# Designing a minibinder against a DUF5678 protein

The target was a DUF5678 domain-containing protein from Methanomicrobia. Its binding site combined a highly charged N-terminal helix, a second helix, an adjoining strand and the C-terminal tail.

Target sequence: MEEKTELELRLDDKAFEEMREELTKKYPRKWVTIFRGKVISVGDTYDESARKARQEYGEKPMVTRQVVPKGEEKYWIV

Starting binder, 92 residues in four helices: SDKAIKKNIDKLIKEVVKEALDKKKVAKIIDNLIQMLKDMKKKGKSKKAILKHGDYIIKSLLKAKKGMPEDVAEEVTIKINLVGYIAWKLVQ

Computed backbone of the complex, before any changes:
């Protein structure tokens, strides 16, 4: 069943990529969590964003990523 | 024991770093890390221990991801989020 969960994560990761430019303007260097194509949490770290999202939406496959321009994830440390 | 589990995680993270150019191999090693969390649940480890080690795996993978090609790093990002989901599911 991890294959179905991975598909959900890939779809939301694609949604992040579609929103990346907008999110970089709105939440520069923050961590966002995306569920079903929508940003549902913002935090200063992976843990903060992911935990807040889980507290509100429960046990769901969600994508948590740092908001940086494409290709810059290697250099961004928060 | 927590030290034995952490040592095994560190060993697998070193393998991820060694195989950093091979997306398929990295993905499989991370699946083994996920299986370690499932094995912890099966052996009756506490909710706190499962979450602690899940968090440790995530932080280790975020660090290891920095040295990878973009296509491998994207796959690792998906797997990091899967680790977080599975760890949380196991402690429900």
């Amino acid at each position: 069943m991890e294959e179905k969960t991975e598909l959900e994560l890939r779809l939301d990761d694609k949604a992040f990529e579609e929103m990346r430019e907008e999110l970089t303007k709105k939440y520069p260097r923050k961590w966002v969590t995306i569920f079903r194509g929508k940003v549902i949490s913002v935090g200063d770290t992976y843990d903060e964003s992911a935990r807040k999202a889980r507290q509100e939406y429960g046990e769901k496959p969600m994508v948590t990523r740092q908001v940086v321009p494409k290709g810059e994830e290697k250099y961004w440390i928060v | 024991s927590d030290k034995a589990i952490k040592k095994n995680i560190d060993k697998l993270i070193k393998e991820v770093v060694k195989e950093a150019l091979d997306k398929k191999k990295v993905a499989k090693i991370i699946d083994n890390l996920i299986q370690m969390l499932k094995d912890m649940k099966k052996k009756g480890k506490s909710k706190k221990a499962i979450l602690k080690h899940g968090d440790y795996i995530i932080k280790s993978l975020l660090k290891a991801k920095k040295g990878m090609p973009e296509d491998v790093a994207e796959e690792v990002t998906i797997k990091i989020n899967l680790v977080g989901y599975i760890a949380w599911k196991l402690v429900q």

All structures and binding outcomes described here were computed, and none was measured in an assay.

Initially, binder helix 4 ran across target Leu9, Arg10 and the stretch from Glu59 to Arg65, while helix 3 rested against target Tyr46. Each mutant was made from the best design so far, called the template, and compared with it. Changes were carried forward only when a mutant became the template.

## The edges of the interface

The first mutant was K66Q/I80M/K89Y. Binder Lys66 had grazed target Lys74 and Trp76, Ile80 had leaned on target Tyr46, and Lys89 had lain against target Glu59, with a backbone hydrogen bond to it. The combination was predicted to diminish binding. Gln66 hydrogen-bonded to the backbone of target Trp76 and touched target Ile77, but Met80 hardly reached Tyr46, and Tyr89 left Glu59 for target Met1. These losses may have outweighed the gain at the tail.

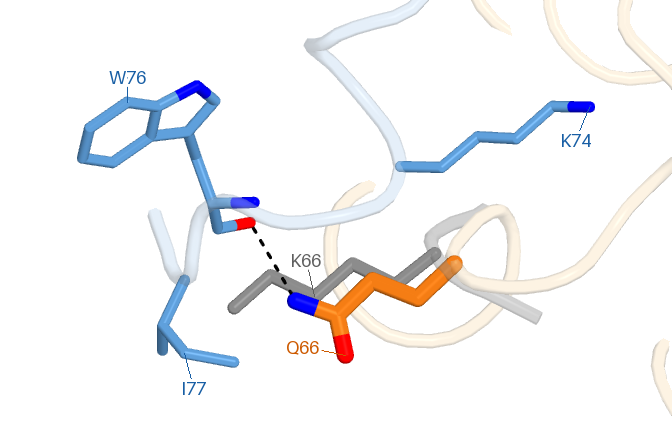
K66Q beside target Lys74, Trp76 and Ile77, with the old side chain in gray, the new one in orange and target residues in blue. Only one of the repeated predictions is pictured each time, with dashes for its possible hydrogen bonds; only those that persist from model to model count as bonds in the text.

W88H replaced a tryptophan near the end of helix 4 that had rested on target Arg54 and Glu59. It was predicted to boost binding, and the mutant became the template. His88 kept both neighbors and added a hydrogen bond to Arg54. A small ring able to accept a hydrogen bond probably suited this charged patch better than a bulky indole.

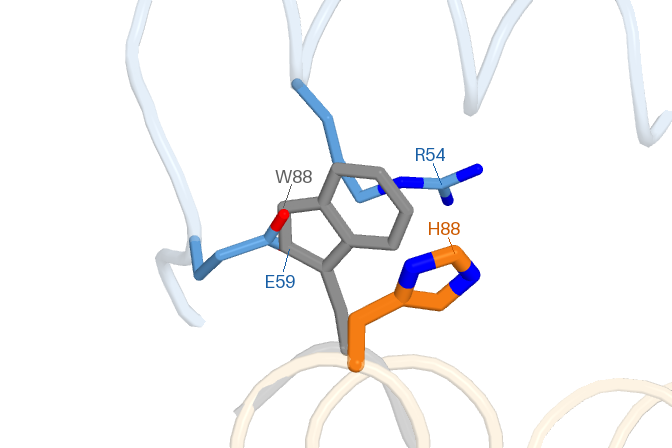
W88H with target Arg54 and Glu59.

K38E reversed a charge on helix 2, where the template's lysine only brushed target Met1. The change was predicted to be harmless but brought no gain. Glu38 lay near the like charge of target Glu2, a repulsion perhaps softened by solvent at this edge.

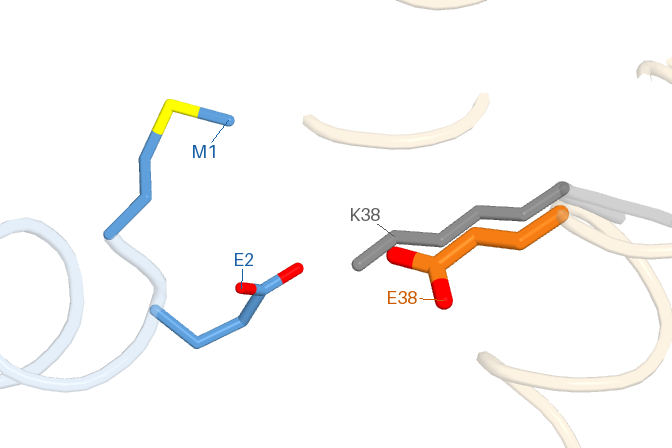
K38E with target Met1 and Glu2.

## Around target Arg65 and Tyr46

T77R lengthened a helix 4 residue that had sat against target Arg65. It was predicted to be tolerated, and the template stayed as it was. Arg77 formed salt bridges with target Asp13 and Glu73 but brought its positive charge close to Arg65, and binder Glu70 lost its bridge to target Lys70. The gains and costs plausibly canceled.

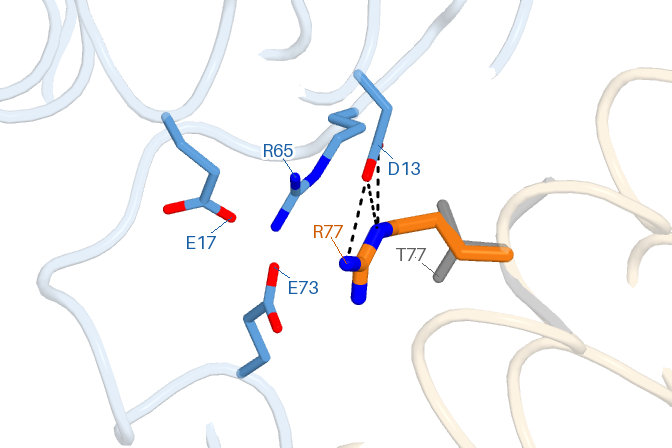
T77R among target Asp13, Glu17, Arg65 and Glu73.

E74F/T77V/Q92R altered binder Glu74, in faint contact with target Lys70, along with Thr77 on target Arg65 and Gln92 on target Glu59. This mutant was expected to be a much weaker binder. Val77 and Arg92 kept the old partners, while Phe74 settled against target Asp13. An aromatic ring may have kept water from that carboxylate, though the contacts did not clearly explain so large a drop.

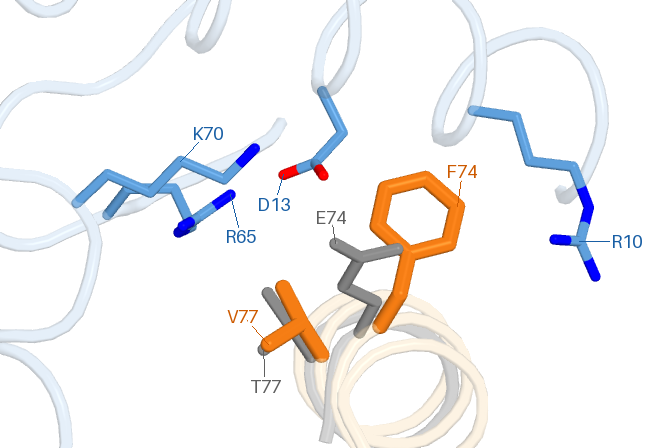
T77V and E74F with target Arg10, Asp13, Arg65 and Lys70.

Next came I58D/K66E/I86A. Binder Ile58 had pressed on target Tyr46, Lys66 had lain against target Ile77, and Ile86 had just reached target Glu2. The set was predicted to be very damaging. Asp58 nearly lost Tyr46, Glu66 made a backbone-to-backbone hydrogen bond with target Tyr75, and Ala86 had no lasting partner. Uncovering the tyrosine and adding negative charge near an acidic target were both possible causes.

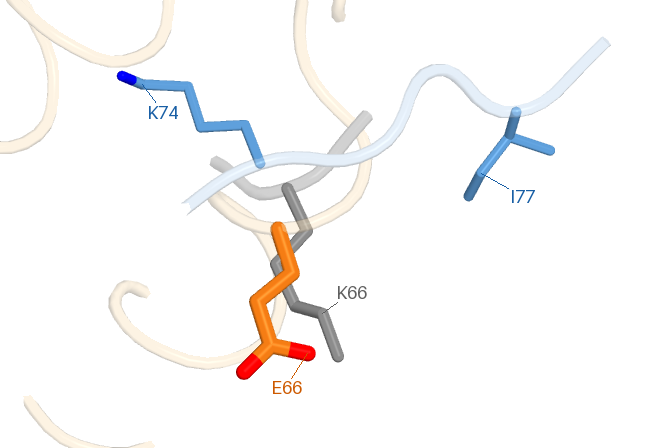
K66E with target Lys74 and Ile77.

N81W changed the middle of helix 4, where asparagine had touched target Leu9 and Val63 and hydrogen-bonded to target Tyr46 and the Thr64 backbone. It was predicted to diminish binding sharply. Trp81 touched more of the target and kept the Thr64 bond, but lost the bond to Tyr46. Binder Thr77, Ile78 and Leu82 also lost contact with target Arg65, Asp13 and Leu9, respectively, suggesting that the large ring wedged its neighbors away.

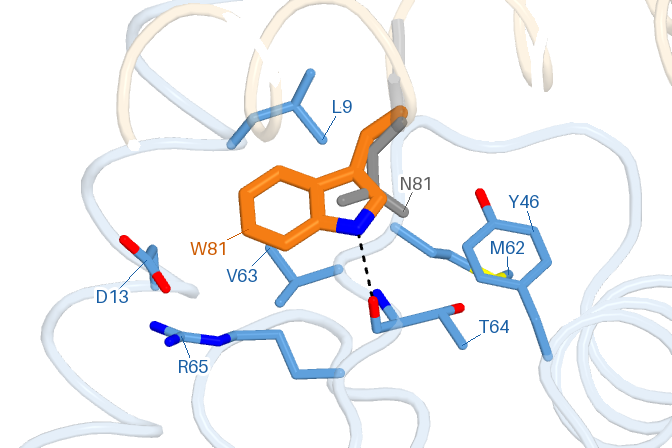
N81W among target Leu9, Asp13, Tyr46, Val63, Thr64 and Arg65.

I58Q/I86K put polar side chains in place of the isoleucines that met target Tyr46 and skimmed target Glu2. The pair was predicted to be harmful. Gln58 stayed against Tyr46 and hydrogen-bonded to it, Lys86 remained marginal, and binder Lys66 slipped off target Ile77. The new hydrogen bond may have been poor compensation for lost hydrophobic surface.

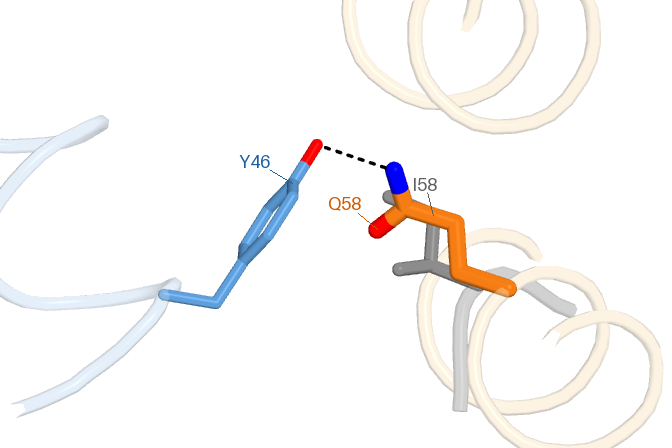
I58Q beside target Tyr46.

I58Y/L62I/K66Y remodeled the face of helix 3, where Ile58 and Leu62 had covered target Tyr46 and Lys66 had met target Ile77. The result was expected to be a far weaker binder. Tyr58 retained Tyr46 and hydrogen-bonded to target Asp47, and Tyr66 lay on target Lys74, but Ile62 made no stable contact. Binder Ile80 lost its contact with Tyr46 and Asn81 its hydrogen bond, so a disturbed fit around that ring was a likely cause.

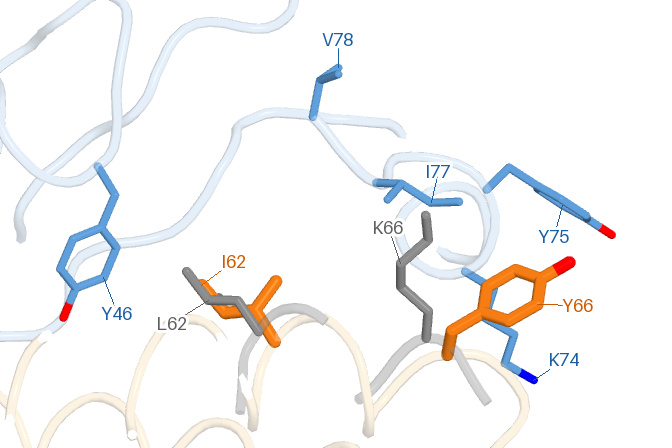
K66Y and L62I with target Tyr46, Lys74, Tyr75, Ile77 and Val78.

## Along binder helix 4

I78Y enlarged a residue nestled among target Leu9, Arg10 and Asp13. This single change was predicted to be highly damaging. Tyr78 still met Leu9 and Arg10 but lost Asp13, and the binder sat differently on the target. The ring was probably too large for the space isoleucine had filled.

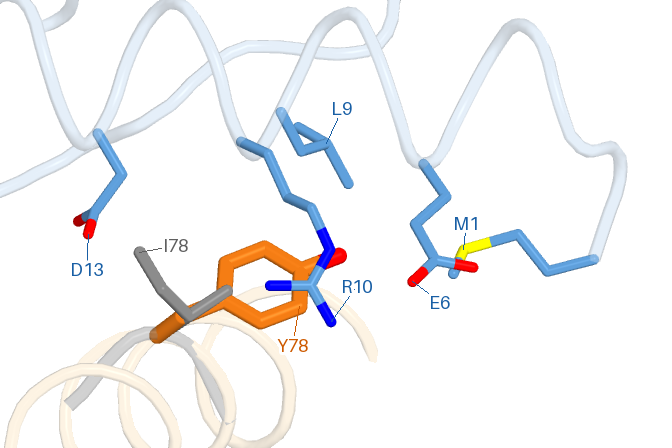
I78Y near target Glu6, Leu9, Arg10 and Asp13, with the old binder laid onto the new pose.

I34Q/E74R/I86K involved binder Ile34, which had no regular target partner, and Glu74 and Ile86, which grazed target Lys70 and Glu2. Together the changes were predicted to be tolerated, without benefit. Gln34 and Lys86 made no persistent contact, and Arg74 approached the like charge of Lys70. These positions seemed to contribute little, which pointed to I58Q as the likelier problem in I58Q/I86K.

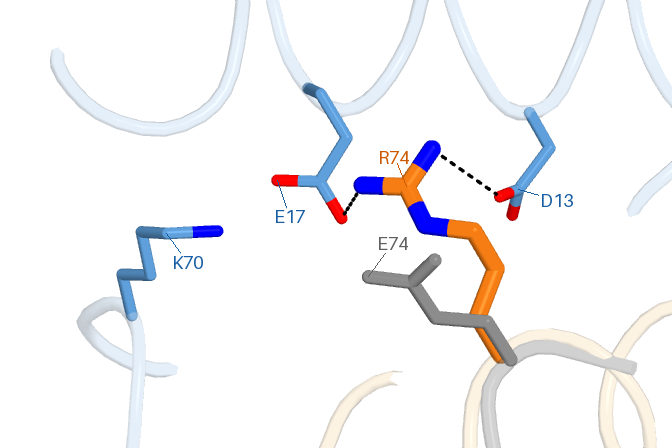
E74R with target Asp13, Glu17 and Lys70.

I5S/H88Q changed a helix 1 residue outside the interface and the histidine that hydrogen-bonded to target Arg54. The mutant was expected to be a weaker binder. Gln88 still touched target Arg54 and Glu59 but, like the original tryptophan, lacked the hydrogen bond. That supported a role for the bond, although Ser5, still off the target, might also have loosened the binder's fold.

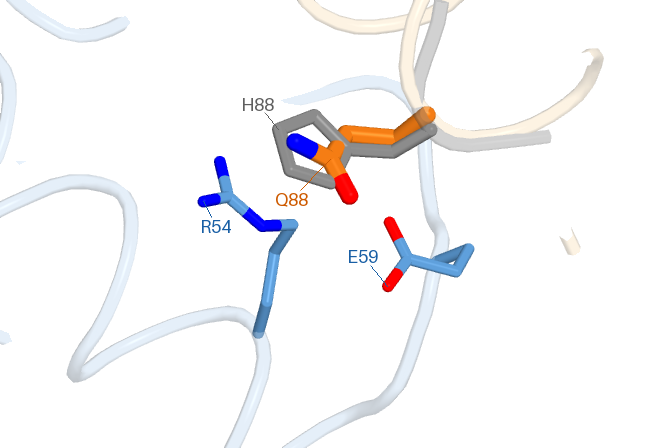
H88Q with target Arg54 and Glu59.

E75D shortened an acid that paired with target Arg10 while lying near target Glu6. It was predicted to be harmless, and the template was retained. Asp75 kept the salt bridge and avoided Glu6, so either length of acid apparently served.

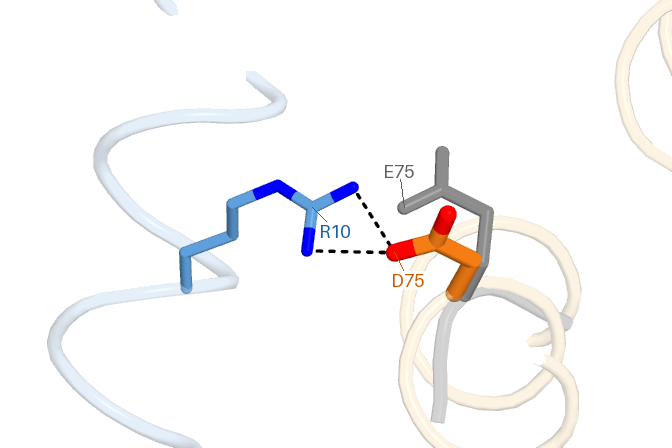
E75D beside target Arg10.

V17I/N81D combined a helix 1 position lacking target contacts with the asparagine that bonded to target Tyr46 and Thr64. The pair was predicted to be advantageous and entered the template. Asp81 kept target Leu9, Val63 and the Thr64 backbone bond, and traded the Tyr46 bond for a salt bridge with target Arg65. Adding a complementary charge without bulk was the likely benefit, although Ile17, which stayed off the target, was not tested separately.

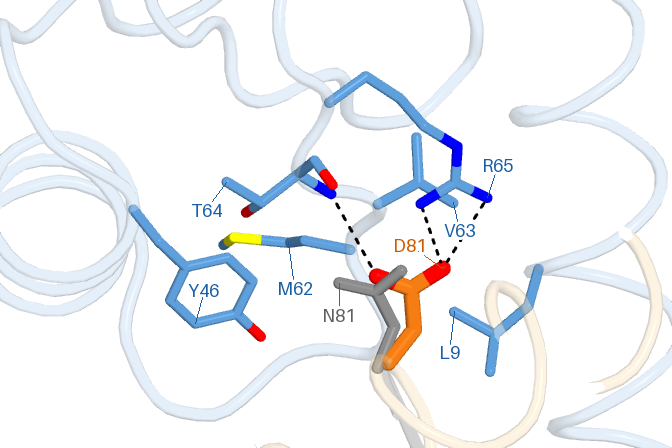
N81D among target Leu9, Tyr46, Val63, Thr64 and Arg65.

## The target's tail and first helix

In the template for K66Q/A73R/T77L, binder Lys66 touched target Ile77, Ala73 had no partner, and Thr77 sat on target Arg65. The changes were predicted to be helpful, and all were carried forward. Gln66 hydrogen-bonded to the backbone of target Glu73 and Lys74 and contacted target Val78. Binder Arg73 formed a salt bridge with target Glu73, Leu77 stayed on Arg65, and binder Asp81 gained a hydrogen bond to target Tyr46. A better hold on the tail was plausible, but no single change could be credited, and K66Q had earlier been part of a mutant predicted to bind less well.

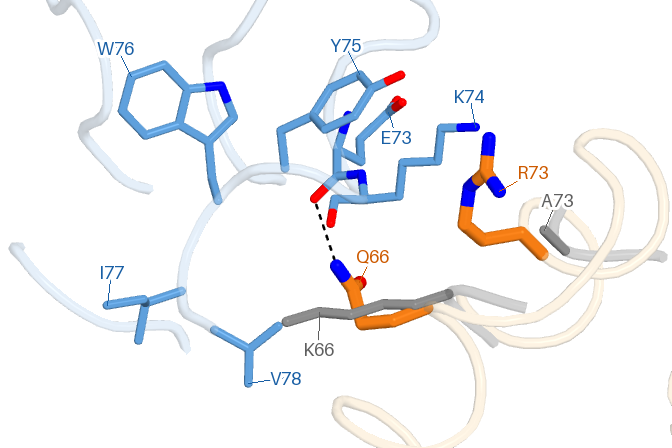
K66Q and A73R with the target tail from Glu73 to Val78.

L62F/E70A replaced a leucine touching target Tyr46 and Val78 and a glutamate paired with target Lys70. Predicted binding was essentially unchanged. Phe62 additionally reached target Trp31 and Trp76, but Ala70 had no partner, and binder Gln66 lost its hydrogen bonds to the tail. Wider aromatic contact may have offset the polar losses.

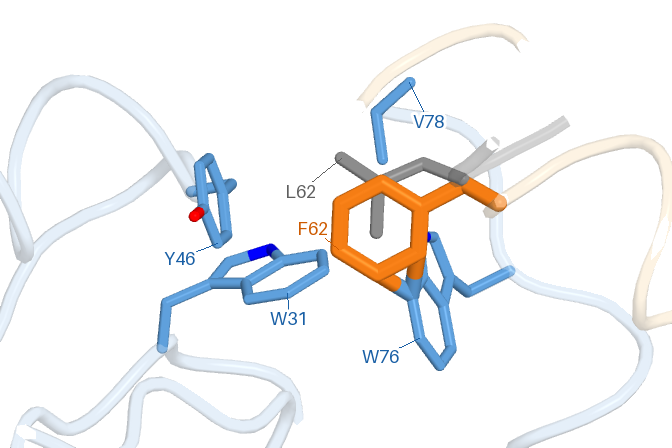
L62F among target Trp31, Tyr46, Trp76 and Val78.

E70Y/I78F placed rings at the same glutamate and at the isoleucine among target Leu9, Arg10 and Asp13. This was predicted to be severely harmful. Tyr70 lay on target Lys70 and Gly71 without a salt bridge, and Phe78 shifted from Asp13 toward target Glu6. Since losing Glu70 had been tolerated in the previous mutant and I78Y alone had not, the ring at binder position 78 was the likelier cause.

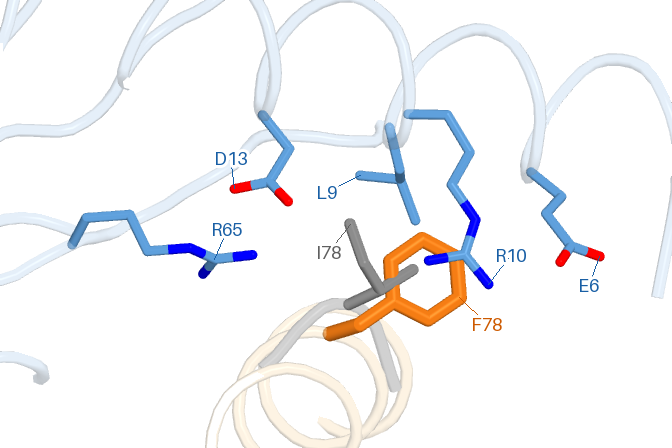
I78F with target Glu6, Leu9, Arg10, Asp13 and Arg65.

Q66R/L82F changed the glutamine bonded to the target's tail and a leucine resting on target Glu6 and Leu9. The pair was predicted to be tolerated but did not displace the template. Arg66 bonded to the backbone of target Trp76 instead, and Phe82 met target Met1, Thr5 and Leu9. Binder Lys59 regained a salt bridge with target Asp47 while binder Lys79 lost one with Glu6, so the exchanges seemed to balance.

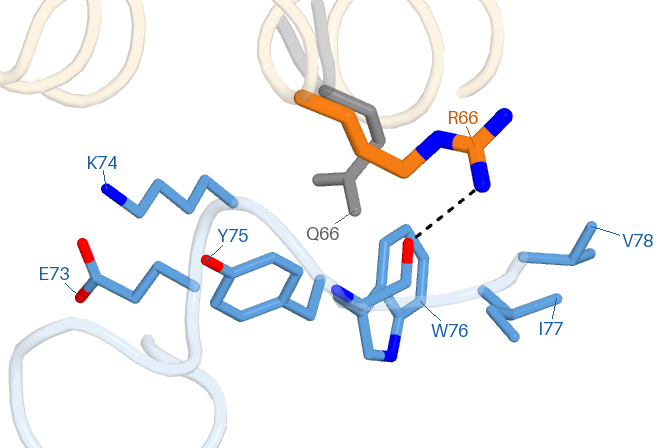
Q66R with the target tail from Glu73 to Val78.

## The interface as a whole

The best design carried V17I/K66Q/A73R/T77L/N81D/W88H. It was expected to be a far stronger binder than the starting design, and its interface was modeled with confidence.

Final sequence: SDKAIKKNIDKLIKEVIKEALDKKKVAKIIDNLIQMLKDMKKKGKSKKAILKHGDYIIKSLLKAKQGMPEDVREEVLIKIDLVGYIAHKLVQ

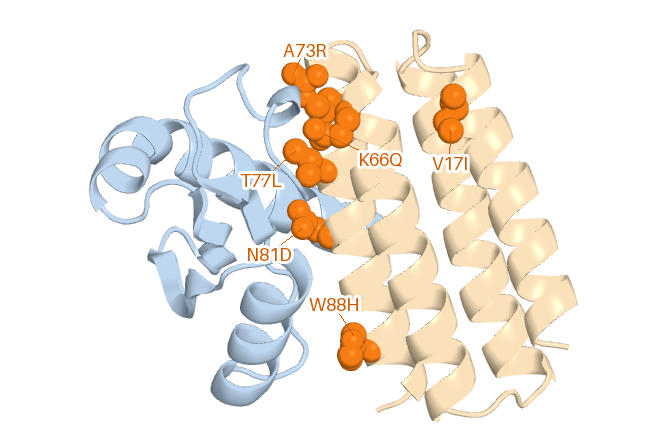
The final complex, with the target in pale blue, the binder in pale orange and side chains that differ from the start as orange spheres.

The predictions favored an interface carried by binder helix 4, with closely fitted side chains at its center: isoleucine at 78 against the target's first helix, and a small acid at 81 reaching target Thr64 and Arg65. Farther along, they favored histidine at 88, hydrogen-bonded to target Arg54. Binder Tyr85 also made broad contact but was never varied. Around target Tyr46, the preferred designs kept hydrophobic residues at binder positions 58, 62 and 80. Toward the tail, they combined a backbone-bonding glutamine at 66, an arginine at 73 facing target Glu73, and a leucine at 77 on target Arg65.

The predictions argued against large rings at binder positions 78 and 81 and, less directly, against polar replacements for Ile58. Peripheral binder positions such as 38 and 86 were permissive, and either acid served at 75. Added contacts brought no predicted gain when they crowded the center or disrupted the hydrophobic cover on target Tyr46.